# Redesigning a nanobody against a Variovorax DUF1579 protein

Target, a DUF1579 family protein from Variovorax (possibly one domain of it): MRTLAVAGLLSFLQFGAQAQPVLVGQWKSDAVRTIQFNKERARLDDKKLEFLSQLMGKMTVTFTEDLVAYDMPDGNMRFGGGQTHWFQGFKETHPYSQIGHTRNTVAVRSTTPVSGNDSITVYNFEDANTMWVYLGGADNGFPEEHLREYFIRMR

Starting nanobody, numbered sequentially rather than by an antibody scheme: QVQLQESGGGLVQAGGSLRVSCAASGRKVSEIEVAWFRQAPGKEREFLAAMLRKKFRIYGDSVRGRFTISRDYAKNSVDLQLDGLRPEDTAVYYCAAGTTLDVFLFELGYNYWGQGTQVTVSS

Here is the predicted structure of the unmutated complex.
Amino acid sequence: MRTLAVAGLLSFLQFGAQAQPVLVGQWKSDAVRTIQFNKERARLDDKKLEFLSQLMGKMTVTFTEDLVAYDMPDGNMRFGGGQTHWFQGFKETHPYSQIGHTRNTVAVRSTTPVSGNDSITVYNFEDANTMWVYLGGADNGFPEEHLREYFIRMR
Amino acid sequence: QVQLQESGGGLVQAGGSLRVSCAASGRKVSEIEVAWFRQAPGKEREFLAAMLRKKFRIYGDSVRGRFTISRDYAKNSVDLQLDGLRPEDTAVYYCAAGTTLDVFLFELGYNYWGQGTQVTVSS
């Protein structure tokens, strides 16, 4: 009993007792993994996948200790029968607060570009360099769409 | 159940500007996806611009750089600023609303339509 407690404390101290994913850094949207997941698991039809694929892989999200910055470039898009459209990008920086975590998630409260309002975003980490956020269901309330956007750490 | 009412159309000289407004009732503009279209006599309806999810703006190539879509939360409207107008911009301008993902199809996602406002550009 006492030996296990001592070993547990040492392992805890050496392994980082407050182990949580590191959110601070620069993250880039990952089109390949995002499309693969949403095609295979989210059950989006081909037209919605084509639309989504044109937005994925472009945004950069940068976390500091207290700010989150979003950088989404302009781009051309094709949908609705192949007609070309133009997507206007955005750049925004907002304060954020971490409101909770697990060993592989971090919950953040901040204004987001999508909502324009104070929102809670849960960042789900598959490893130190790969995270995803839930995109689906927020506006339509249907979890069966199960949309994700994956992000890869750049630094 | 949302109702849409366009306003702000009129007669303008080529090179001029107009602002058309799509007032929504029954729902807040923060809860719906709104797009603008136009249709000239004898032509098919043309997509102009959309606000998707709060911040995403999409434009048709023919109006890119000349038209600007925006939300006015105080008036509960989605507005389209029409700059650099040309005679070929003459049309009835319609706004339409739908759910977020369905608007990606443009035809099936826009279930609510306004009555239209006439824009006439003289040479």
């Amino acid at each position: 009993m006492r030996t296990l407690a001592v070993a547990g404390l040492l392992s805890f101290l050496q392994f980082g007792a407050q182990a949580q994913p590191v959110l601070v850094g620069q993250w880039k949207s990952d089109a390949v993994r995002t499309i693969q997941f949403n095609k295979e698991r989210a059950r989006l039809d081909d037209k919605k996948l084509e639309f989504l694929s044109q937005l994925m892989g472009k945004m950069t999200v940068t976390f500091t200790e207290d700010l989150v910055a979003y950088d989404m470039p302009d781009g051309n898009m094709r949908f609705g029968g192949g007609q070309t459209h133009w997507f206007q990008g955005f750049k925004e920086t907002h304060p954020y607060s971490q409101i909770g975590h697990t060993r592989n998630t971090v919950a953040v409260r901040s204004t987001t570009p999508v909502s324009g309002n104070d929102s809670i975003t849960v960042y789900n980490f598959e490893d130190a360099n790969t995270m995803w956020v839930y995109l689906g269901g927020a506006d339509n309330g249907f979890p069966e769409e199960h949309l994700r956007e994956y992000f890869i750490r750049m630094r | 159940q949302v109702q849409l009412q366009e306003s702000g159309g009129g007669l303008v000289q080529a090179g001029g500007s107009l602002r058309v407004s799509c007032a929504a009732s029954g729902r807040k503009v923060s809860e719906i996806e709104v797009a603008w279209f136009r249709q000239a006599p004898g032509k098919e309806r043309e997509f102009l611009a959309a606000m998707l999810r709060k911040k995403f703006r999409i434009y048709g190539d023919s109006v890119r750089g000349r038209f600007t879509i925006s939300r006015d939360y105080a008036k509960n409207s989605v507005d389209l600023q029409l700059d650099g107008l040309r005679p070929e911009d003459t049309a009835v301008y319609y706004c339409a609303a739908g759910t977020t993902l369905d608007v990606f199809l443009f035809e099936l996602g826009y279930n609510y339509w306004g009555q239209g406002t006439q824009v006439t550009v003289s040479s």

All structures and effects described here are computed predictions, not measurements, and real binding may differ.

## 1. Lys55 to Pro and Phe56 to Ala

Changing Lys55 to Pro and Phe56 to Ala in the binder's CDR2 improved predicted binding. Lys55 had formed a salt bridge with target Glu92 and touched Pro113, whereas proline rested against target Phe90 and Glu92. Ala56 kept the old ring's contacts with target Phe87 and Phe90 but no longer reached Val114.

Elsewhere, binder Lys54, Thr99 and Leu101 met target Phe90, Asn140 and Phe51, respectively. Compact side chains may let CDR2 settle around Phe90, although neither substitution can be credited alone. This variant became the parent, the design on which further substitutions were made.

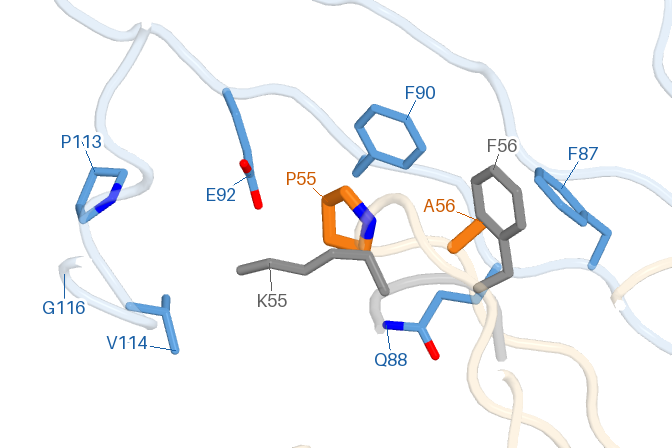
Lys55 to Pro and Phe56 to Ala near target Phe87, Phe90 and Glu92, with old side chains gray, new ones orange and target residues blue. Dashes in these pictures mark polar contacts in a single prediction; the description keeps to bonds found in a majority of the models.

## 2. Arg57 to Thr and Asp102 to Asn

The predicted effect of Arg57 to Thr in CDR2, together with Asp102 to Asn in CDR3, was strongly negative. In the parent, Arg57 lay against target Gln88 and shared a backbone hydrogen bond with it, while Asp102 only grazed target Lys48. The variant could not be placed reliably on the target, so no new contacts explained the loss. The parent was kept.

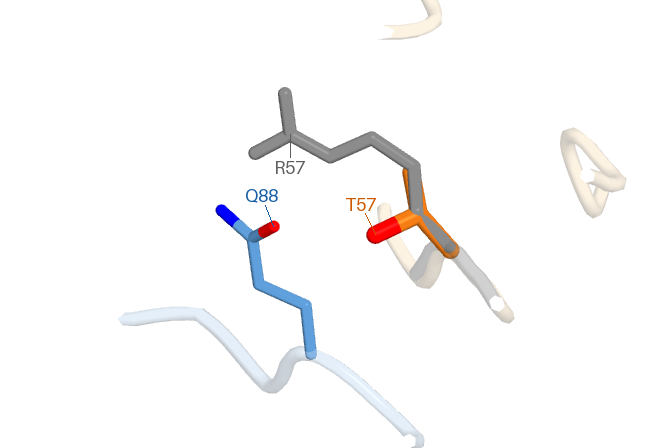
Arg57 to Thr beside target Gln88, with the variant overlaid on the parent's pose.

## 3. Tyr59 to Leu and Asp102 to Glu

Combining Tyr59 to Leu in CDR2 with Asp102 to Glu greatly reduced predicted binding. Leu59 preserved the backbone hydrogen bond to target Trp86, but leaned on that tryptophan where tyrosine had leaned on Gln88. Glu102 found no consistent partner.

The binder shifted, separating its Lys54 and Pro55 from target Phe90 and breaking a salt bridge between its Arg27 and target Asp139. The tyrosine ring may help position CDR2, though its role was not isolated. Neither substitution was retained.

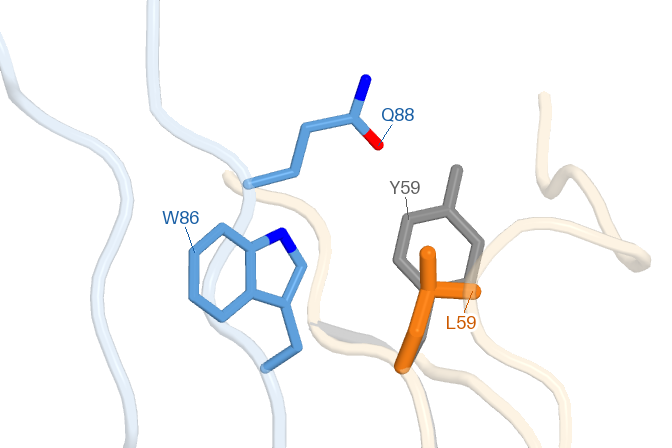
Tyr59 to Leu beside target Trp86 and Gln88.

## 4. Phe106 to Leu

Phe106 to Leu in CDR3 left predicted binding essentially unchanged. The ring had rested on target Gly80, whereas leucine made no lasting contact, and binder Leu105 also lost touch with target Lys47. These contacts apparently contributed little in this pose. The parent kept Phe106.

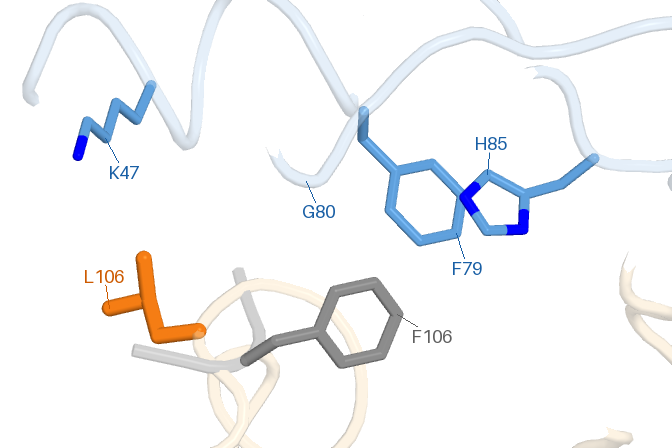
Phe106 to Leu near target Lys47, Phe79, Gly80 and His85.

## 5. Arg57 to Phe and Phe106 to Val

Together, Arg57 to Phe and Phe106 to Val were expected to reduce affinity. Phe57 maintained the backbone bond and packing with target Gln88 and added Val114. Position 106 moved from target Gly80 to Phe51 and Phe79.

The pose shifted, and binder Glu107 gained contacts with target Lys47 and Gly80. As in variant 3, however, binder Lys54 and Pro55 left target Phe90 and binder Arg27 lost its salt bridge. Those losses may have outweighed the added packing, and the parent stayed in place.

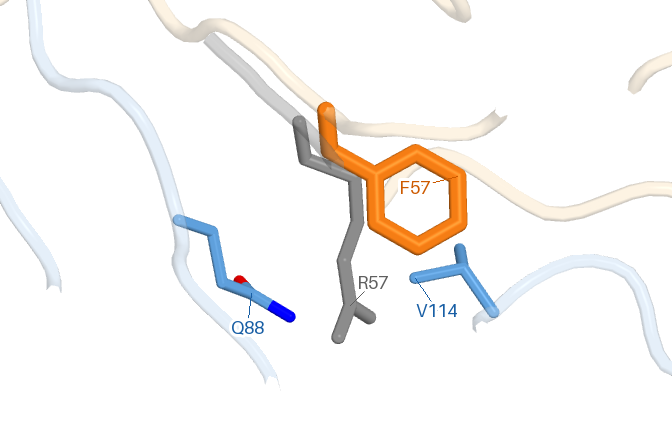
Arg57 to Phe beside target Gln88 and Val114.

## 6. Phe104 to Leu

With Phe104 to Leu in CDR3, the predicted effect was about neutral. Phenylalanine had touched target Phe51 and Phe79, while the smaller leucine reached only Phe51. Binder Leu105 moved from target Lys47 onto Phe51, perhaps compensating. The salt bridge from binder Arg27 to target Asp139 also disappeared, suggesting that it was dispensable. The substitution was not carried forward.

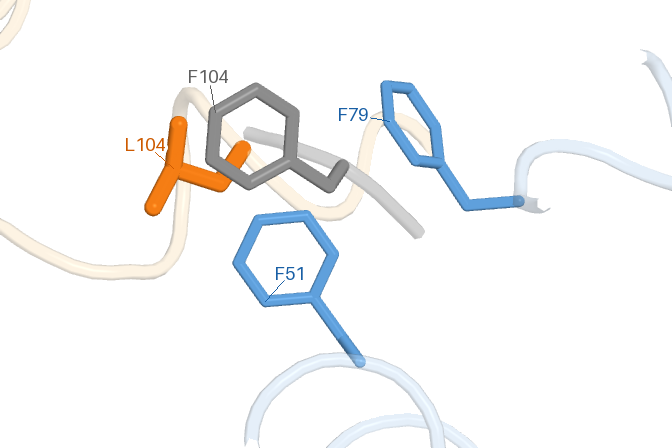
Phe104 to Leu beside target Phe51 and Phe79.

## 7. Phe106 to Trp

Predicted binding stayed about the same when Phe106 was changed to Trp. The larger ring sat on target Gly80 just as the old one had. Binder Phe47 gained contact with target Phe79, while binder Ile58 lost it with target His85. As neither leucine nor tryptophan mattered much, position 106 seemed tolerant of size in this pose. The parent was retained.

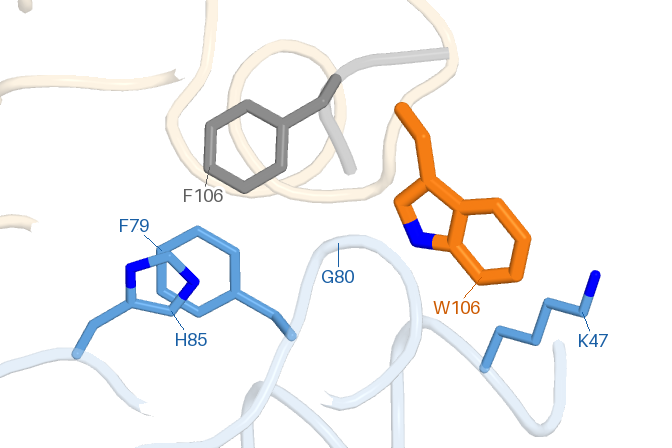
Phe106 to Trp near target Lys47, Phe79, Gly80 and His85.

## 8. Arg57 to Gln and Ile58 to Leu

The neighboring CDR2 substitutions Arg57 to Gln and Ile58 to Leu had a negative predicted effect. Gln57 kept the backbone bond and packing with target Gln88 and even added a hydrogen bond to it. Leu58, like isoleucine, touched target Phe79, His85 and Phe87. The contacts did not explain the decline, and the variant was set aside.

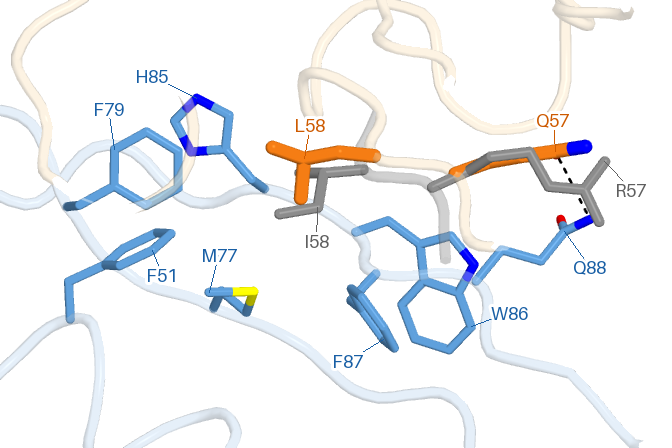
Arg57 to Gln and Ile58 to Leu among target Phe79, His85, Phe87 and Gln88.

## 9. Arg53 to Lys

Arg53 to Lys in CDR2 was expected to leave affinity much as it was. Arginine had no stable partner in this parent, and lysine, also positively charged, only brushed target Asp139. Binder Leu101 and Phe104 lost their respective contacts with target Phe51 and Phe79 at no evident cost. Arg53 remained in the parent.

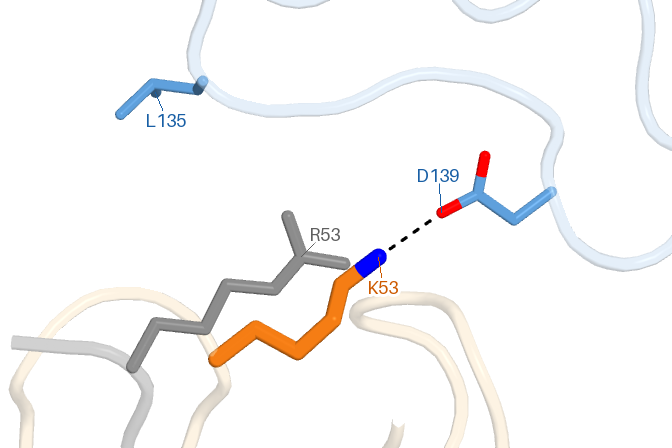
Arg53 to Lys near target Leu135 and Asp139.

## 10. Arg57 to Phe and Phe104 to Val

Pairing Arg57 to Phe with Phe104 to Val reduced predicted binding. Phe57 again held target Gln88 and reached Val114, while Val104 kept target Phe79 but gave up Phe51. The binder shifted, and its Lys54 and Pro55 came away from target Phe90.

Both Phe57 variants shared this movement, hinting that the ring drew CDR2 out of position, although each also carried another substitution. The parent was kept.

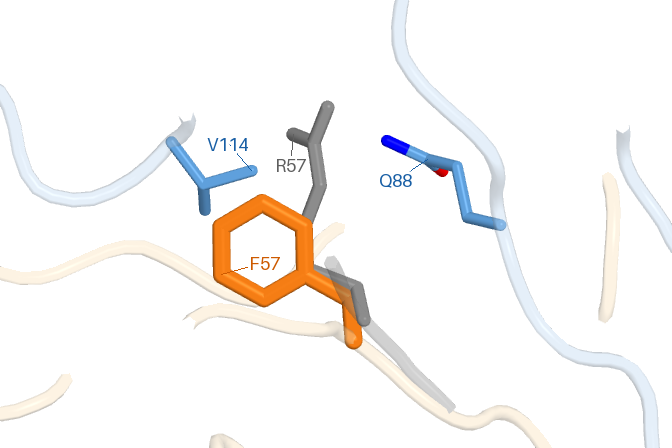
Arg57 to Phe with target Gln88 and Val114.

## 11. Asp102 to Phe

On its own, Asp102 to Phe was expected to enhance affinity. Aspartate had scarcely reached target Lys48, whereas phenylalanine settled against Leu52 in a target helix. A large nonpolar ring plausibly suited that surface better than a carboxylate, which is costly to remove from water.

The pose changed as well. Binder Arg53 hydrogen-bonded to target Asn140, and binder Leu101 and Phe104 reached target Leu135 and His85, respectively. The losses included binder Arg27's salt bridge and binder Ile58's contact with target Phe87. This variant became the new parent, carrying Pro55, Ala56 and Phe102.

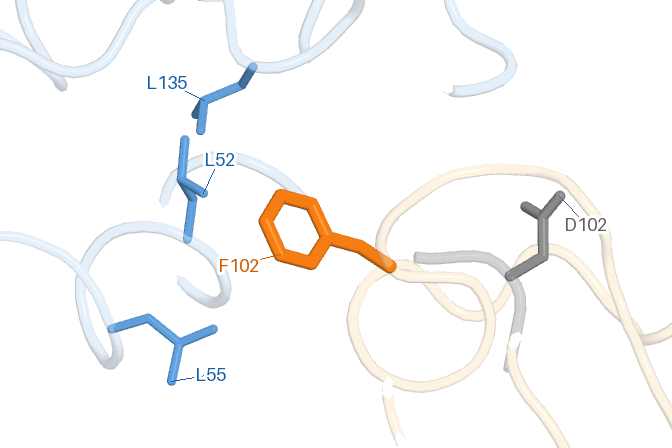
Asp102 to Phe near target Leu52, Leu55 and Leu135, with the previous binder overlaid on the new pose.

## 12. Leu101 to Ser

The predicted effect of Leu101 to Ser in CDR3 was negative. Leucine had nestled among target Leu135, Asn140 and Phe142, with a backbone hydrogen bond to Asn140. Serine replaced all this with a hydrogen bond to the backbone of target Gly137, and binder Arg53 also lost its bond to Asn140. A small polar side chain probably could not fill this largely hydrophobic site. Leu101 stayed.

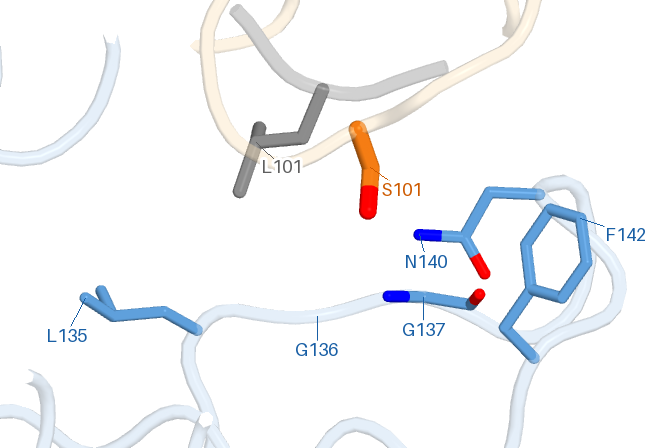
Leu101 to Ser near target Leu135, Gly137, Asn140 and Phe142.

## 13. Arg53 to Gln and Arg57 to Tyr

With Arg53 to Gln and Arg57 to Tyr, predicted binding was reduced. Gln53 lost arginine's hydrogen bond to target Asn140 and found no steady replacement. Tyr57 preserved the interactions with target Gln88, yet binder Lys54 and Pro55 left target Phe90, as they had in the Phe57 variants. Either substitution could have been responsible, and neither was adopted.

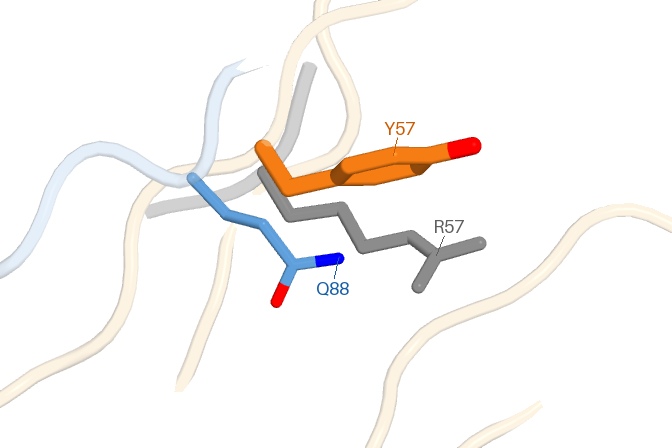
Arg57 to Tyr beside target Gln88.

## 14. Leu52 to Lys and Ile58 to Leu

In the binder's CDR2, Leu52 to Lys with Ile58 to Leu was expected to reduce affinity sharply. Binder Leu52 had lightly touched target Phe87, and Ile58 had rested on target His85. No dependable pose emerged for the variant. Placing a charge beside an aromatic surface may have been costly, but Leu58 had also appeared in the unfavorable variant 8. The parent was left as it was.

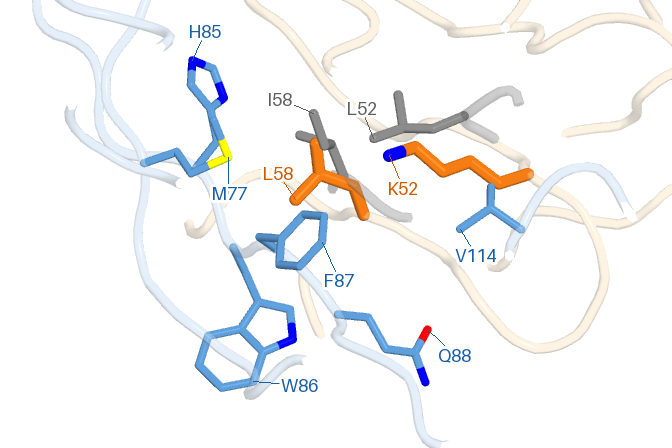
Binder Leu52 to Lys and Ile58 to Leu near target His85, Trp86 and Phe87.

## 15. Phe106 to Tyr

Phe106 to Tyr had a negative predicted effect. Since variant 11, Phe106 had occupied a different site, among target Lys48, Leu52 and Phe142. Tyrosine hydrogen-bonded to target Asp45 and lay against Lys47 and Lys48, leaving the hydrophobic partners behind.

The hydroxyl may have pulled the ring toward more polar surroundings, and the tolerance seen in variants 4 and 7 may have belonged only to the earlier pose. Phe106 was retained.

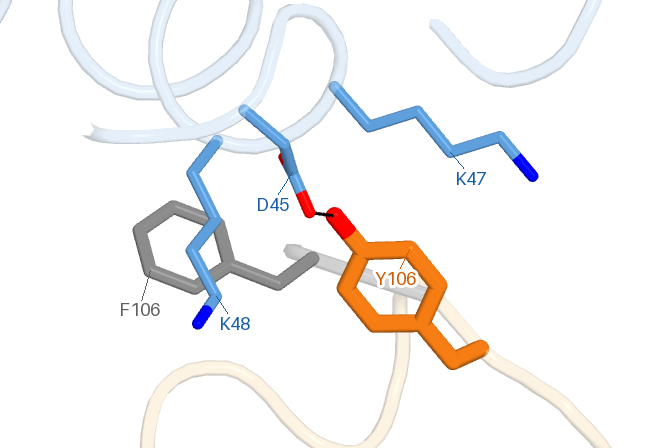
Phe106 to Tyr near target Asp45, Lys47 and Lys48, with the parent overlaid on the variant's pose.

## What the predictions favor for this target

The best design was variant 11, which combined Lys55 to Pro, Phe56 to Ala and Asp102 to Phe. Its predicted binding was greatly improved over the start, although its interface was modelled with only moderate confidence.

Final sequence: QVQLQESGGGLVQAGGSLRVSCAASGRKVSEIEVAWFRQAPGKEREFLAAMLRKPARIYGDSVRGRFTISRDYAKNSVDLQLDGLRPEDTAVYYCAAGTTLFVFLFELGYNYWGQGTQVTVSS

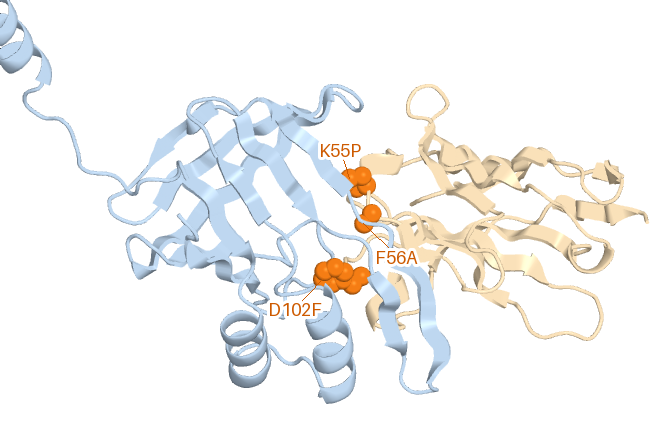
The final complex, with the target pale blue, the binder pale orange and the substituted Pro55, Ala56 and Phe102 side chains as orange spheres.

The predictions favor a CDR2 aligned with a target strand, with binder Arg57 and Tyr59 making backbone hydrogen bonds to target Gln88 and Trp86, and the compact Pro55 and Ala56 against target Phe90. Keeping binder Leu52, Arg57, Ile58 and Tyr59 is the cautious choice: every variant that altered them fared worse, though none was changed alone.

In CDR3, they favor sizable hydrophobic side chains. Binder Leu101 covers target Leu135 and Phe142, binder Phe102 and Phe106 meet target Leu52, and binder Phe104 and Leu105 reach target Phe79 and Phe51, respectively. Polar support comes from binder Arg53's hydrogen bond to target Asn140 and binder Glu107's salt bridge to target Lys47.

The predictions argue against serine at binder position 101, tyrosine at 106, and combinations that lift Pro55 off target Phe90. On this surface, they favor keeping hydrophobic packing over trading it for a new hydrogen bond.